The target is Alr4706, a bacterial protein.

Target sequence: MLHIKQLFAISIKFWRKKMDSLIGQIVLFAGNFAPHGWALCNGQLLSIQEYTAVYSILGTTFGGDGVQTFALPNLPIVPDTDGKGESRYIICLYGIYPSRW

Starting nanobody binder, numbered sequentially along the chain like the target: QVQLVESGGGVVQPGRSLRLSCAASGSLSSALLLGWYRQAPGKQRELVASINLVNRKTNYADSVKGRFTISRDNSKNTMYLQMNSLKPEDTAVYYCYALLQYRDDYGDNTVGEYWGQGTQVTVSS

The predicted pose of the binder on its target:
């Protein structure tokens, strides 16, 4: 049986799970920066050793040498319909590993 | 927790072969990526051979393609690196590596990274 501390931790985790993102998830973001744990999808090279979980999902599909580096997707900047601003695609680098099964 | 232990390193002449072994203390059945890194003095560590179990691809650094072969034996929780036609440029410490998937105490799907302590390979005349 769970103790009160364990039930509280489960409740906090449930709230965070509603907000948690999957590694490799891509969203359109209206800020001009990537939030902590995310990166802009600008086709940049990342270290395999530093981001091996992301690498296991992407491989070298979007570039990189597969030895030291792999590339993130290179996705377009999305202009506002009225030309007043831009949105940008971001990709999750830290989060829940997407289950295959 | 998984511990990885490499063996099979040593000093060899150019053109010779070595077979590295990496024994895991536990199951590798949850592996997402298995591989061999190497690091020469003064250089960055590089992934020279890997089995990516998510996309089912085996990858090799261009400098070792056709000469090195990564393999594994699931029944023994062991992975191997067969290194043929060794060159002085292959001199490095070789590390085996595993990225494993597991569920944490809260049931979330997470990953663990595991490194061997390394084995020295020296190719010299």
């Amino acid at each position: 049986m769970l103790h009160i501390k364990q039930l509280f931790a489960i409740s906090i985790k449930f709230w965070r799970k509603k907000m948690d993102s999957l590694i490799g998830q891509i969203v359109l973001f209206a800020g001009n920066f990537a939030p902590h744990g995310w990166a802009l999808c600008n086709g940049q090279l990342l270290s395999i050793q530093e981001y091996t979980a992301v690498y296991s999902i992407l491989g070298t599909t979007f570039g990189g040498d597969g030895v030291q580096t792999f590339a993130l997707p290179n996705l377009p900047i999305v202009p506002d319909t009225d030309g007043k601003g831009e949105s940008r695609y971001i990709i999750c680098l830290y989060g829940i590993y997407p289950s295959r099964w | 927790q998984v511990q990885l232990v490499e063996s099979g390193g040593g000093v060899v002449q150019p053109g010779r072969s070595l077979r590295l072994s990496c024994a895991a203390s536990g199951s590798l059945s949850s592996a997402l990526l298995l591989g061999w890194y190497r690091q020469a003095p003064g250089k960055q560590r590089e992934l020279v051979a890997s089995i990516n179990l998510v996309n089912r691809k085996t990858n090799y650094a261009d400098s070792v393609k056709g000469r090195f072969t990564i393999s594994r034996d699931n029944s023994k929780n062991t992975m191997y690196l067969q290194m043929n036609s060794l060159k002085p440029e292959d001199t490095a410490v070789y590390y085996c590596y595993a990225l494993l998937q597991y569920r944490d105490d809260y049931g979330d799907n997470t990953v663990g990274e595991y490194w061997g302590q390394g084995t020295q390979v020296t190719v010299s005349s």

All structures and binding effects described here come from computation rather than measurement.

## Variant 1: position 106

Is threonine in place of the binder's Tyr106 an upgrade?

Prediction: No, more of a sidegrade, so the parent stays. In CDR3, Tyr106 rests against target Lys13 and hydrogen bonds to it through its own backbone. Threonine makes no lasting contact, though binder Gln101 gains a hydrogen bond to target Ser99, which may compensate.

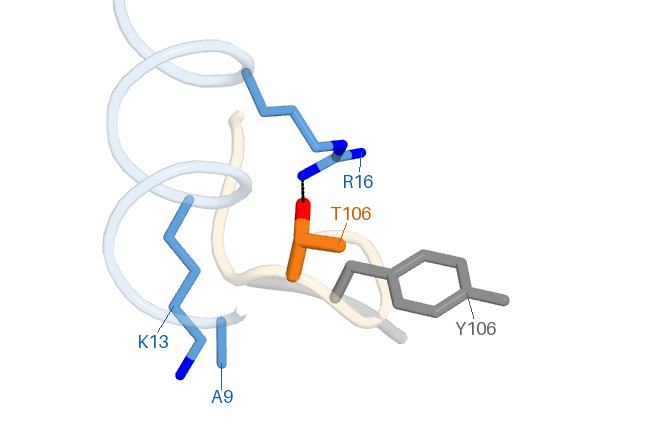
Threonine in place of Tyr106 near target Lys13 and Arg16, with the old side chain gray, the new one orange and target residues blue. Each close-up shows one of several predicted models, with close polar atoms joined by dashes; the description keeps to bonds found in a majority of the models.

## Variant 2: positions 104 and 108

Are glutamine in place of Asp104 and asparagine in place of Asp108 predicted to strengthen or weaken binding?

Prediction: They weaken it, and the parent stays. Neither residue at CDR3 position 104 holds on to the target. Asp108 sits near the like-charged target Asp20, while asparagine only grazes Asp20 and Ile96. Removing that repulsion looks helpful, so the contacts do not explain the loss.

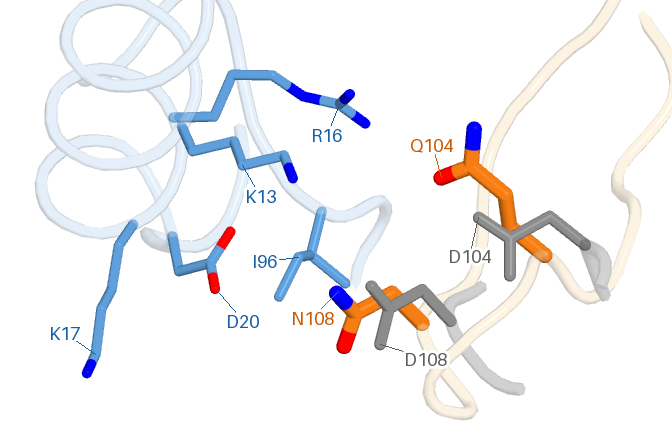
Asparagine in place of Asp108 and glutamine in place of Asp104, with target Arg16, Asp20 and Ile96.

## Variant 3: positions 52 and 53

Weaker or stronger: the binder with arginine in place of Asn52 and glutamate in place of Leu53?

Prediction: Weaker, so neither is kept. In CDR2, Asn52 hydrogen bonds to the backbone of target Ser56, whereas arginine only lies against Tyr55, Ser56 and Gly59. The backbone bond from Leu53 to target Arg100 also disappears, and glutamate finds no stable partner. Either loss could be responsible.

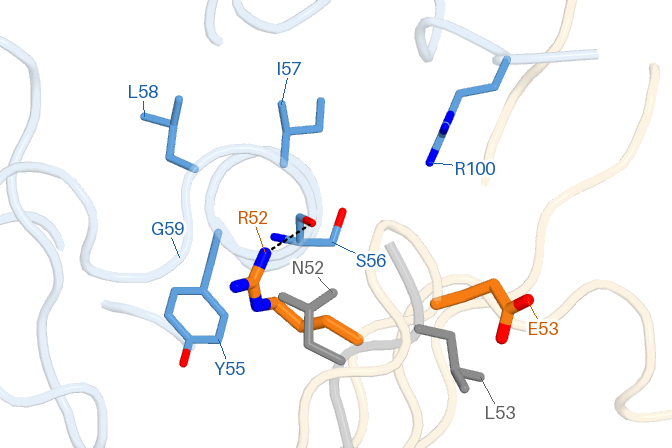
Arginine in place of Asn52 and glutamate in place of Leu53, with target Tyr55, Ser56, Gly59 and Arg100.

## Variant 4: position 55

What does arginine in place of the binder's Asn55 do to the strength of the complex?

Prediction: It strengthens it, and this variant becomes the parent. Asn55 in CDR2 hardly reaches target Gly59. Arginine hydrogen bonds to target Thr61 and the Ile57 backbone, so its length and hydrogen bond donors probably suit this stretch. Binder Asn52 and Asn59 also gain bonds to target Tyr55, while some contacts with target Gly66 and Val67 are lost.

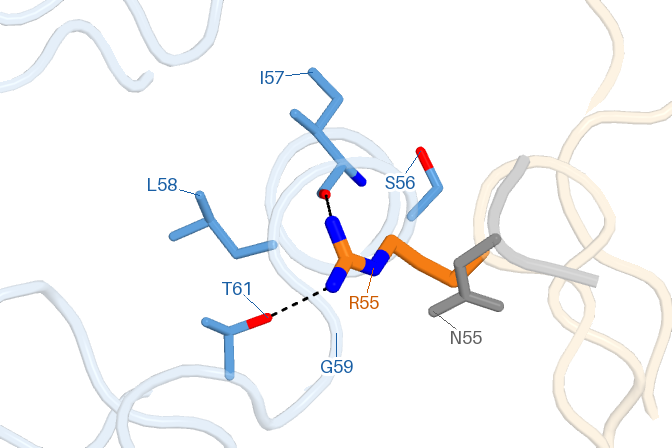
Arginine in place of Asn55, with target Ile57, Gly59 and Thr61.

## Variant 5: positions 103 and 108

Would you expect tyrosine in place of Arg103 and arginine in place of Asp108 to destabilise the complex?

Prediction: No, stability likely stays about the same, and the parent is retained. Arg103 in CDR3 has no persistent contact, and tyrosine just brushes target Ser99. Arg108 turns the repulsion with target Asp20 into a salt bridge and still touches Ile96. An exposed ion pair may gain little because water competes for both charges.

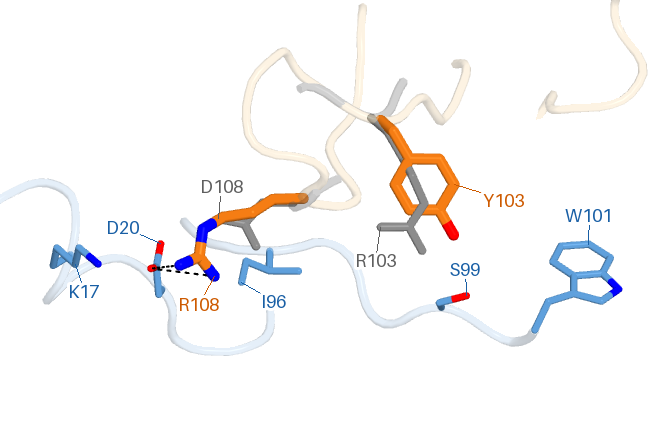
Arginine in place of Asp108 and tyrosine in place of Arg103, with target Asp20, Ile96 and Ser99.

## Variant 6: positions 97 and 108

Is the binder with arginine in place of Tyr97 and glutamine in place of Asp108 an upgrade?

Prediction: No, a large downgrade, and it is dropped. Binder Tyr97, at the base of CDR3, lies against target Thr52, while arginine bonds to the Gly66 backbone instead. Position 108 shifts from target Ile96 to Arg16. Binder Tyr37, Arg55 and Leu99 also lose contacts, suggesting a wider disturbance, although neither swap is isolated.

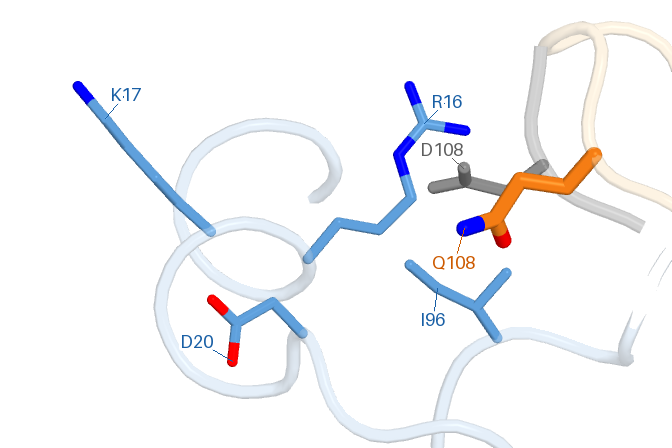
Glutamine in place of Asp108, with target Arg16, Asp20 and Ile96.

## Variant 7: positions 33, 55 and 109

Are threonine in place of Leu33, lysine in place of Arg55 and aspartate in place of Asn109 predicted to strengthen or weaken binding?

Prediction: They weaken it greatly, so the parent stands. Leu33 in CDR1 covers target Thr52 and Tyr55, but the smaller threonine only skims Tyr55 and Ser56. Lysine keeps the bond to target Thr61 but loses the one to Ile57. In CDR3, Asp109 touches target Ser99 and gives up Asn109's bonds to the target Tyr97 backbone. Each change could contribute.

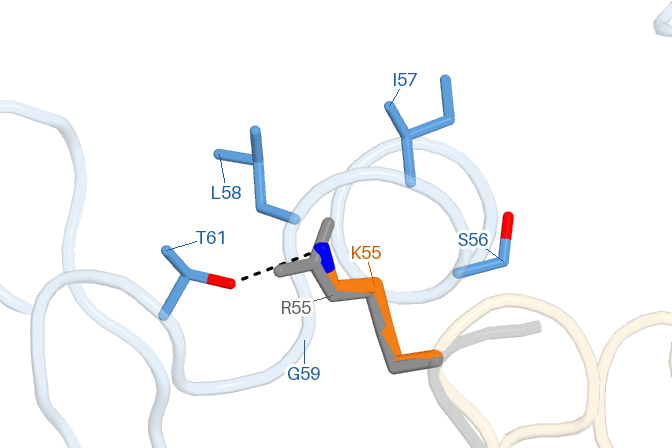
Lysine in place of Arg55, with target Ile57, Leu58 and Thr61.

## Variant 8: positions 33, 57 and 111

Weaker or stronger: the binder with tyrosine in place of Leu33, threonine in place of Lys57 and alanine in place of Val111?

Prediction: Stronger, and all three carry forward. Tyr33 keeps leucine's contacts with target Thr52 and Tyr55 and extends to Ile48. Thr57 in CDR2 grazes target Tyr55, where lysine had no firm contact, and Ala111 in CDR3 touches target Tyr97 more lightly than valine did. The broader coverage by the ring is a plausible cause, but the swaps come together.

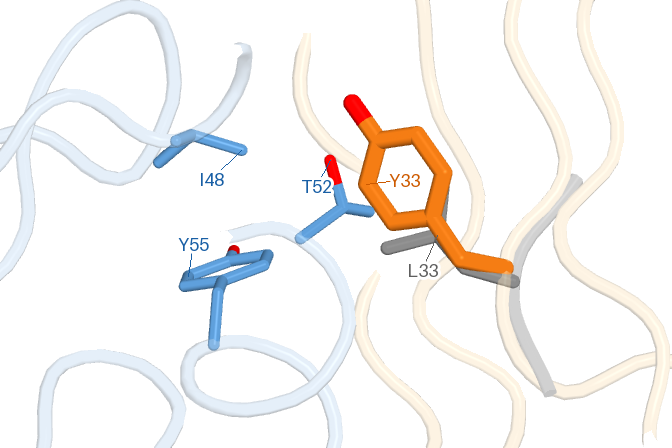
Tyrosine in place of Leu33, with target Ile48, Thr52 and Tyr55.

## Variant 9: positions 33, 50 and 109

What do aspartate in place of Tyr33, threonine in place of Ser50 and aspartate in place of Asn109 do to the strength of the complex?

Prediction: They weaken it severely, and none is kept. The binder has no reliable modelled placement, so its new contacts are unknown. In the parent, Tyr33 covers target Ile48, Thr52 and Tyr55, Ser50 in CDR2 brushes Gly66, and Asn109 bonds to the target Tyr97 backbone. Putting charges on a largely nonpolar patch and beside backbone carbonyls may be costly.

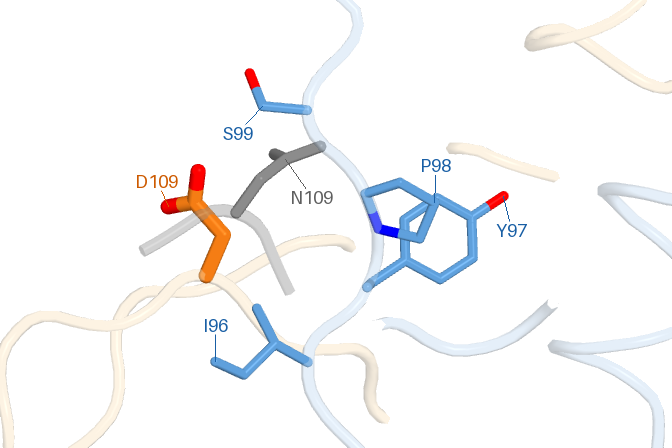
Aspartate in place of Asn109, with target Ile96, Tyr97 and Ser99.

## Variant 10: position 101

Would you expect leucine in place of the binder's Gln101 to destabilise the complex?

Prediction: No, stability is likely much the same, and the parent remains. Gln101 in CDR3 lightly touches target Tyr97 and Ser99. Leucine settles against that tyrosine, but binder Asn109 loses a bond to its backbone, so the effects may cancel.

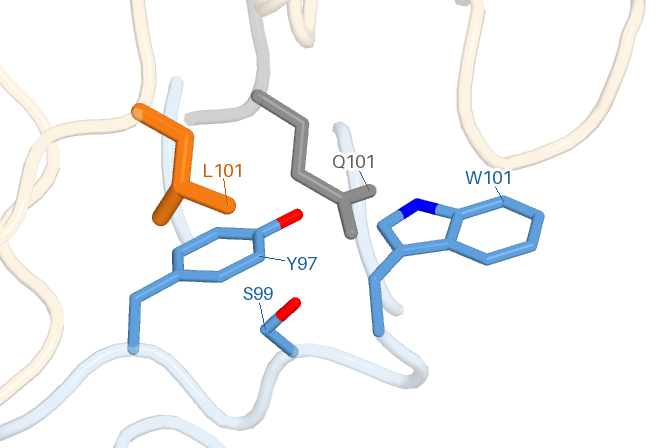
Leucine in place of Gln101, with target Tyr97 and Ser99.

## Variant 11: positions 55, 57 and 109

Is the binder with asparagine in place of Arg55, histidine in place of Thr57 and serine in place of Asn109 an upgrade?

Prediction: No, a downgrade, and it is set aside. Serine preserves the bonds to the target Tyr97 backbone, and histidine loses only a faint contact with target Tyr55. Asn55 gives up arginine's hold on target Ile57, Leu58 and Thr61. That reversal is the likeliest cause, given variant 4.

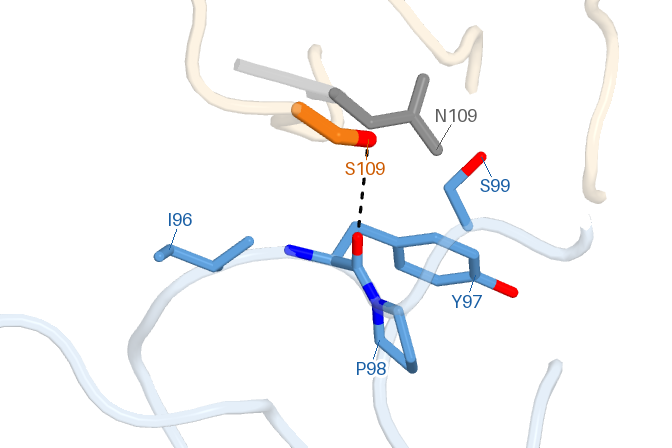
Serine in place of Asn109, with target Ile96, Tyr97 and Ser99.

## Variant 12: positions 33 and 55

Are methionine in place of Tyr33 and leucine in place of Arg55 predicted to strengthen or weaken binding?

Prediction: They weaken it, leaving the parent unchanged. Methionine contacts target Thr52 and Tyr55 but misses Ile48. Leucine's side chain cannot hydrogen bond and only skims target Ser56 through Gly59. Both losses probably matter, though their shares are unknown.

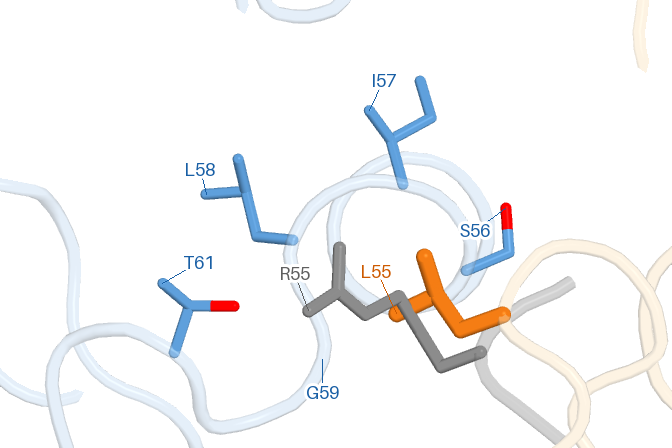
Leucine in place of Arg55, with target Ile57, Leu58, Gly59 and Thr61.

## Variant 13: positions 33 and 101

Weaker or stronger: the binder with phenylalanine in place of Tyr33 and glutamate in place of Gln101?

Prediction: Stronger, making this the new parent. Phenylalanine still covers target Ile48, Thr52 and Tyr55, so the hydroxyl appears dispensable. Glu101 lies against target Tyr97, which glutamine only grazed. In the framework, binder Tyr37 regains contact with target Gln49 and Leu47 bonds to Gln68, while CDR2 loses bonds to target Gly66 and Arg100. Neither swap can be credited alone.

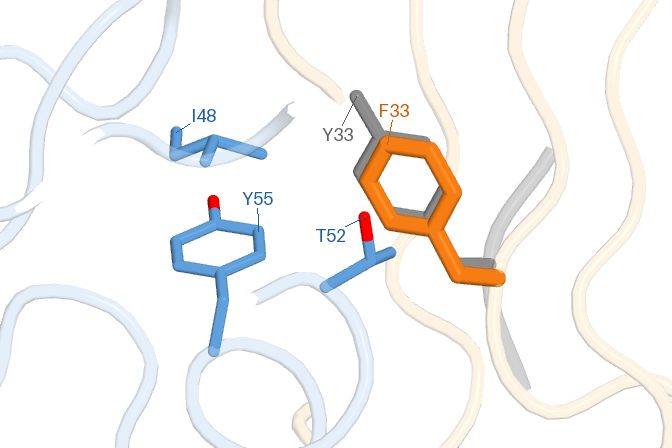
Phenylalanine in place of Tyr33, with target Ile48, Thr52 and Tyr55.

## Variant 14: position 52

What does phenylalanine in place of the binder's Asn52 do to the strength of the complex?

Prediction: It weakens it sharply, so asparagine stays. Asn52 hydrogen bonds to the backbone of target Tyr55 and Ser56, whereas the ring merely leans on Ser56. Binder Arg55 also loses its bond to target Ile57. Together with variant 3, this suggests that the site needs a small polar side chain.

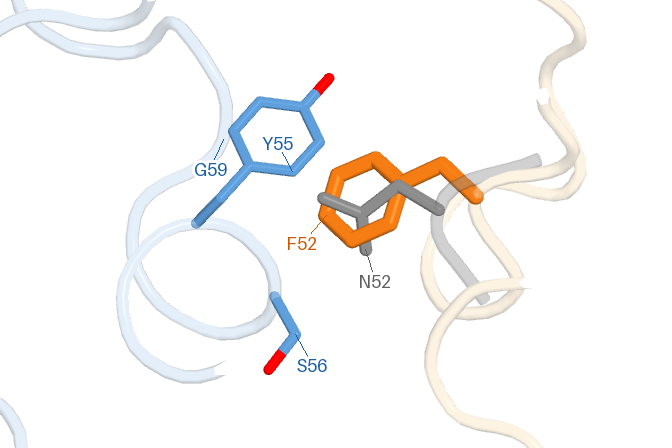
Phenylalanine in place of Asn52, with target Tyr55, Ser56 and Gly59.

## Variant 15: positions 105 and 107

Would you expect isoleucine in place of Asp105 and aspartate in place of Gly107 to destabilise the complex?

Prediction: No, stability likely changes little, and the parent is kept. Neither original CDR3 residue engages the target consistently, nor does isoleucine. Asp107 reaches target Lys13 without forming a salt bridge, and this peripheral contact seems to add little.

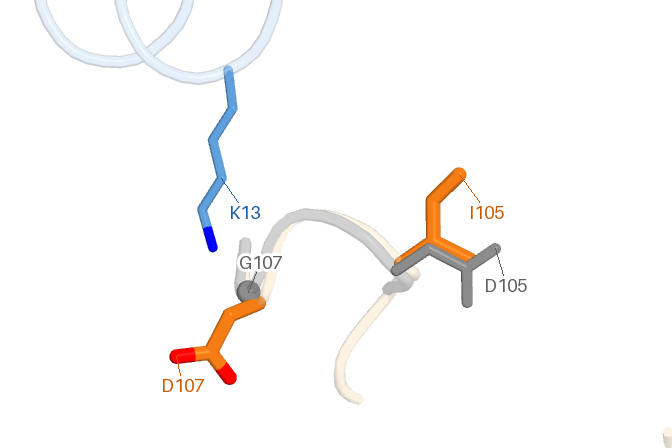
Aspartate in place of Gly107 and isoleucine in place of Asp105, with target Lys13.

## Variant 16: position 108

Is tyrosine in place of the binder's Asp108 an upgrade?

Prediction: No, a sidegrade, so aspartate stays. In this parent, Asp108 forms a salt bridge with target Arg16 and touches Ile96, while still close to Asp20. Tyrosine bonds to the backbone of target Lys13 and Lys17 and rests against them, Arg16 and Ile96. The wider contact may simply offset the lost salt bridge.

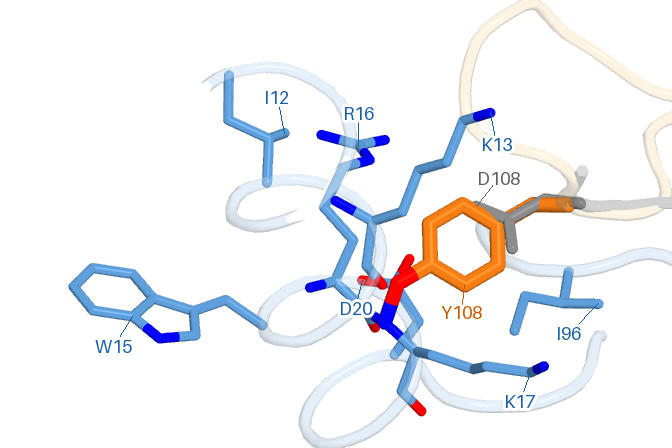
Tyrosine in place of Asp108, with target Lys13, Arg16, Lys17, Asp20 and Ile96.

## What the target wants

The best design is variant 13, which carries Phe33, Arg55, Thr57, Glu101 and Ala111. It has a confidently modelled interface and is predicted to bind far better than the starting nanobody.

Final sequence: QVQLVESGGGVVQPGRSLRLSCAASGSLSSALFLGWYRQAPGKQRELVASINLVRRTTNYADSVKGRFTISRDNSKNTMYLQMNSLKPEDTAVYYCYALLEYRDDYGDNTAGEYWGQGTQVTVSS

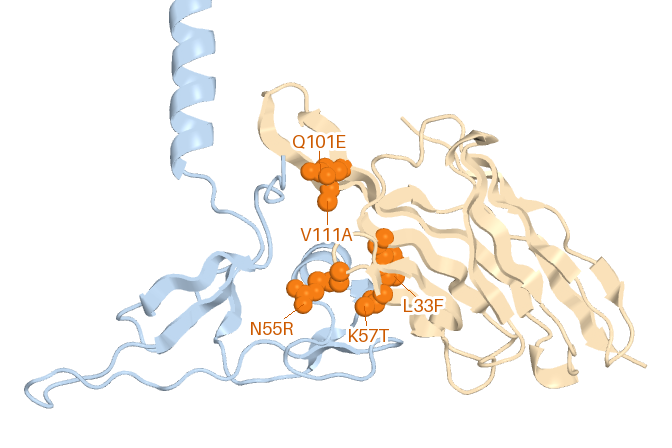
The final complex, with the target pale blue, the binder pale orange and side chains that differ from the start as orange spheres.

The predictions favor a binder that grips the target's helical stretch from Ile48 to Leu58 and the loop after it. The clearest preferences, each supported by a single swap, lie in CDR2: a compact asparagine at 52 to bond with the backbone of target Tyr55 and Ser56, and a long arginine at 55 to reach Ile57 and Thr61.

Combined swaps suggest an aromatic ring at binder position 33, covering target Ile48, Thr52 and Tyr55, and keeping the binder's Tyr97 against Thr52. At position 109, asparagine or serine maintains the bonds to the target Tyr97 backbone.

The predictions argue against bulk at 52 and, less directly, against small polar or charged residues at 33, replacing Arg55, arginine at 97 and aspartate at 109. Changes across binder positions 103 to 108 bring no predicted gain, even when they add a salt bridge or broader contact.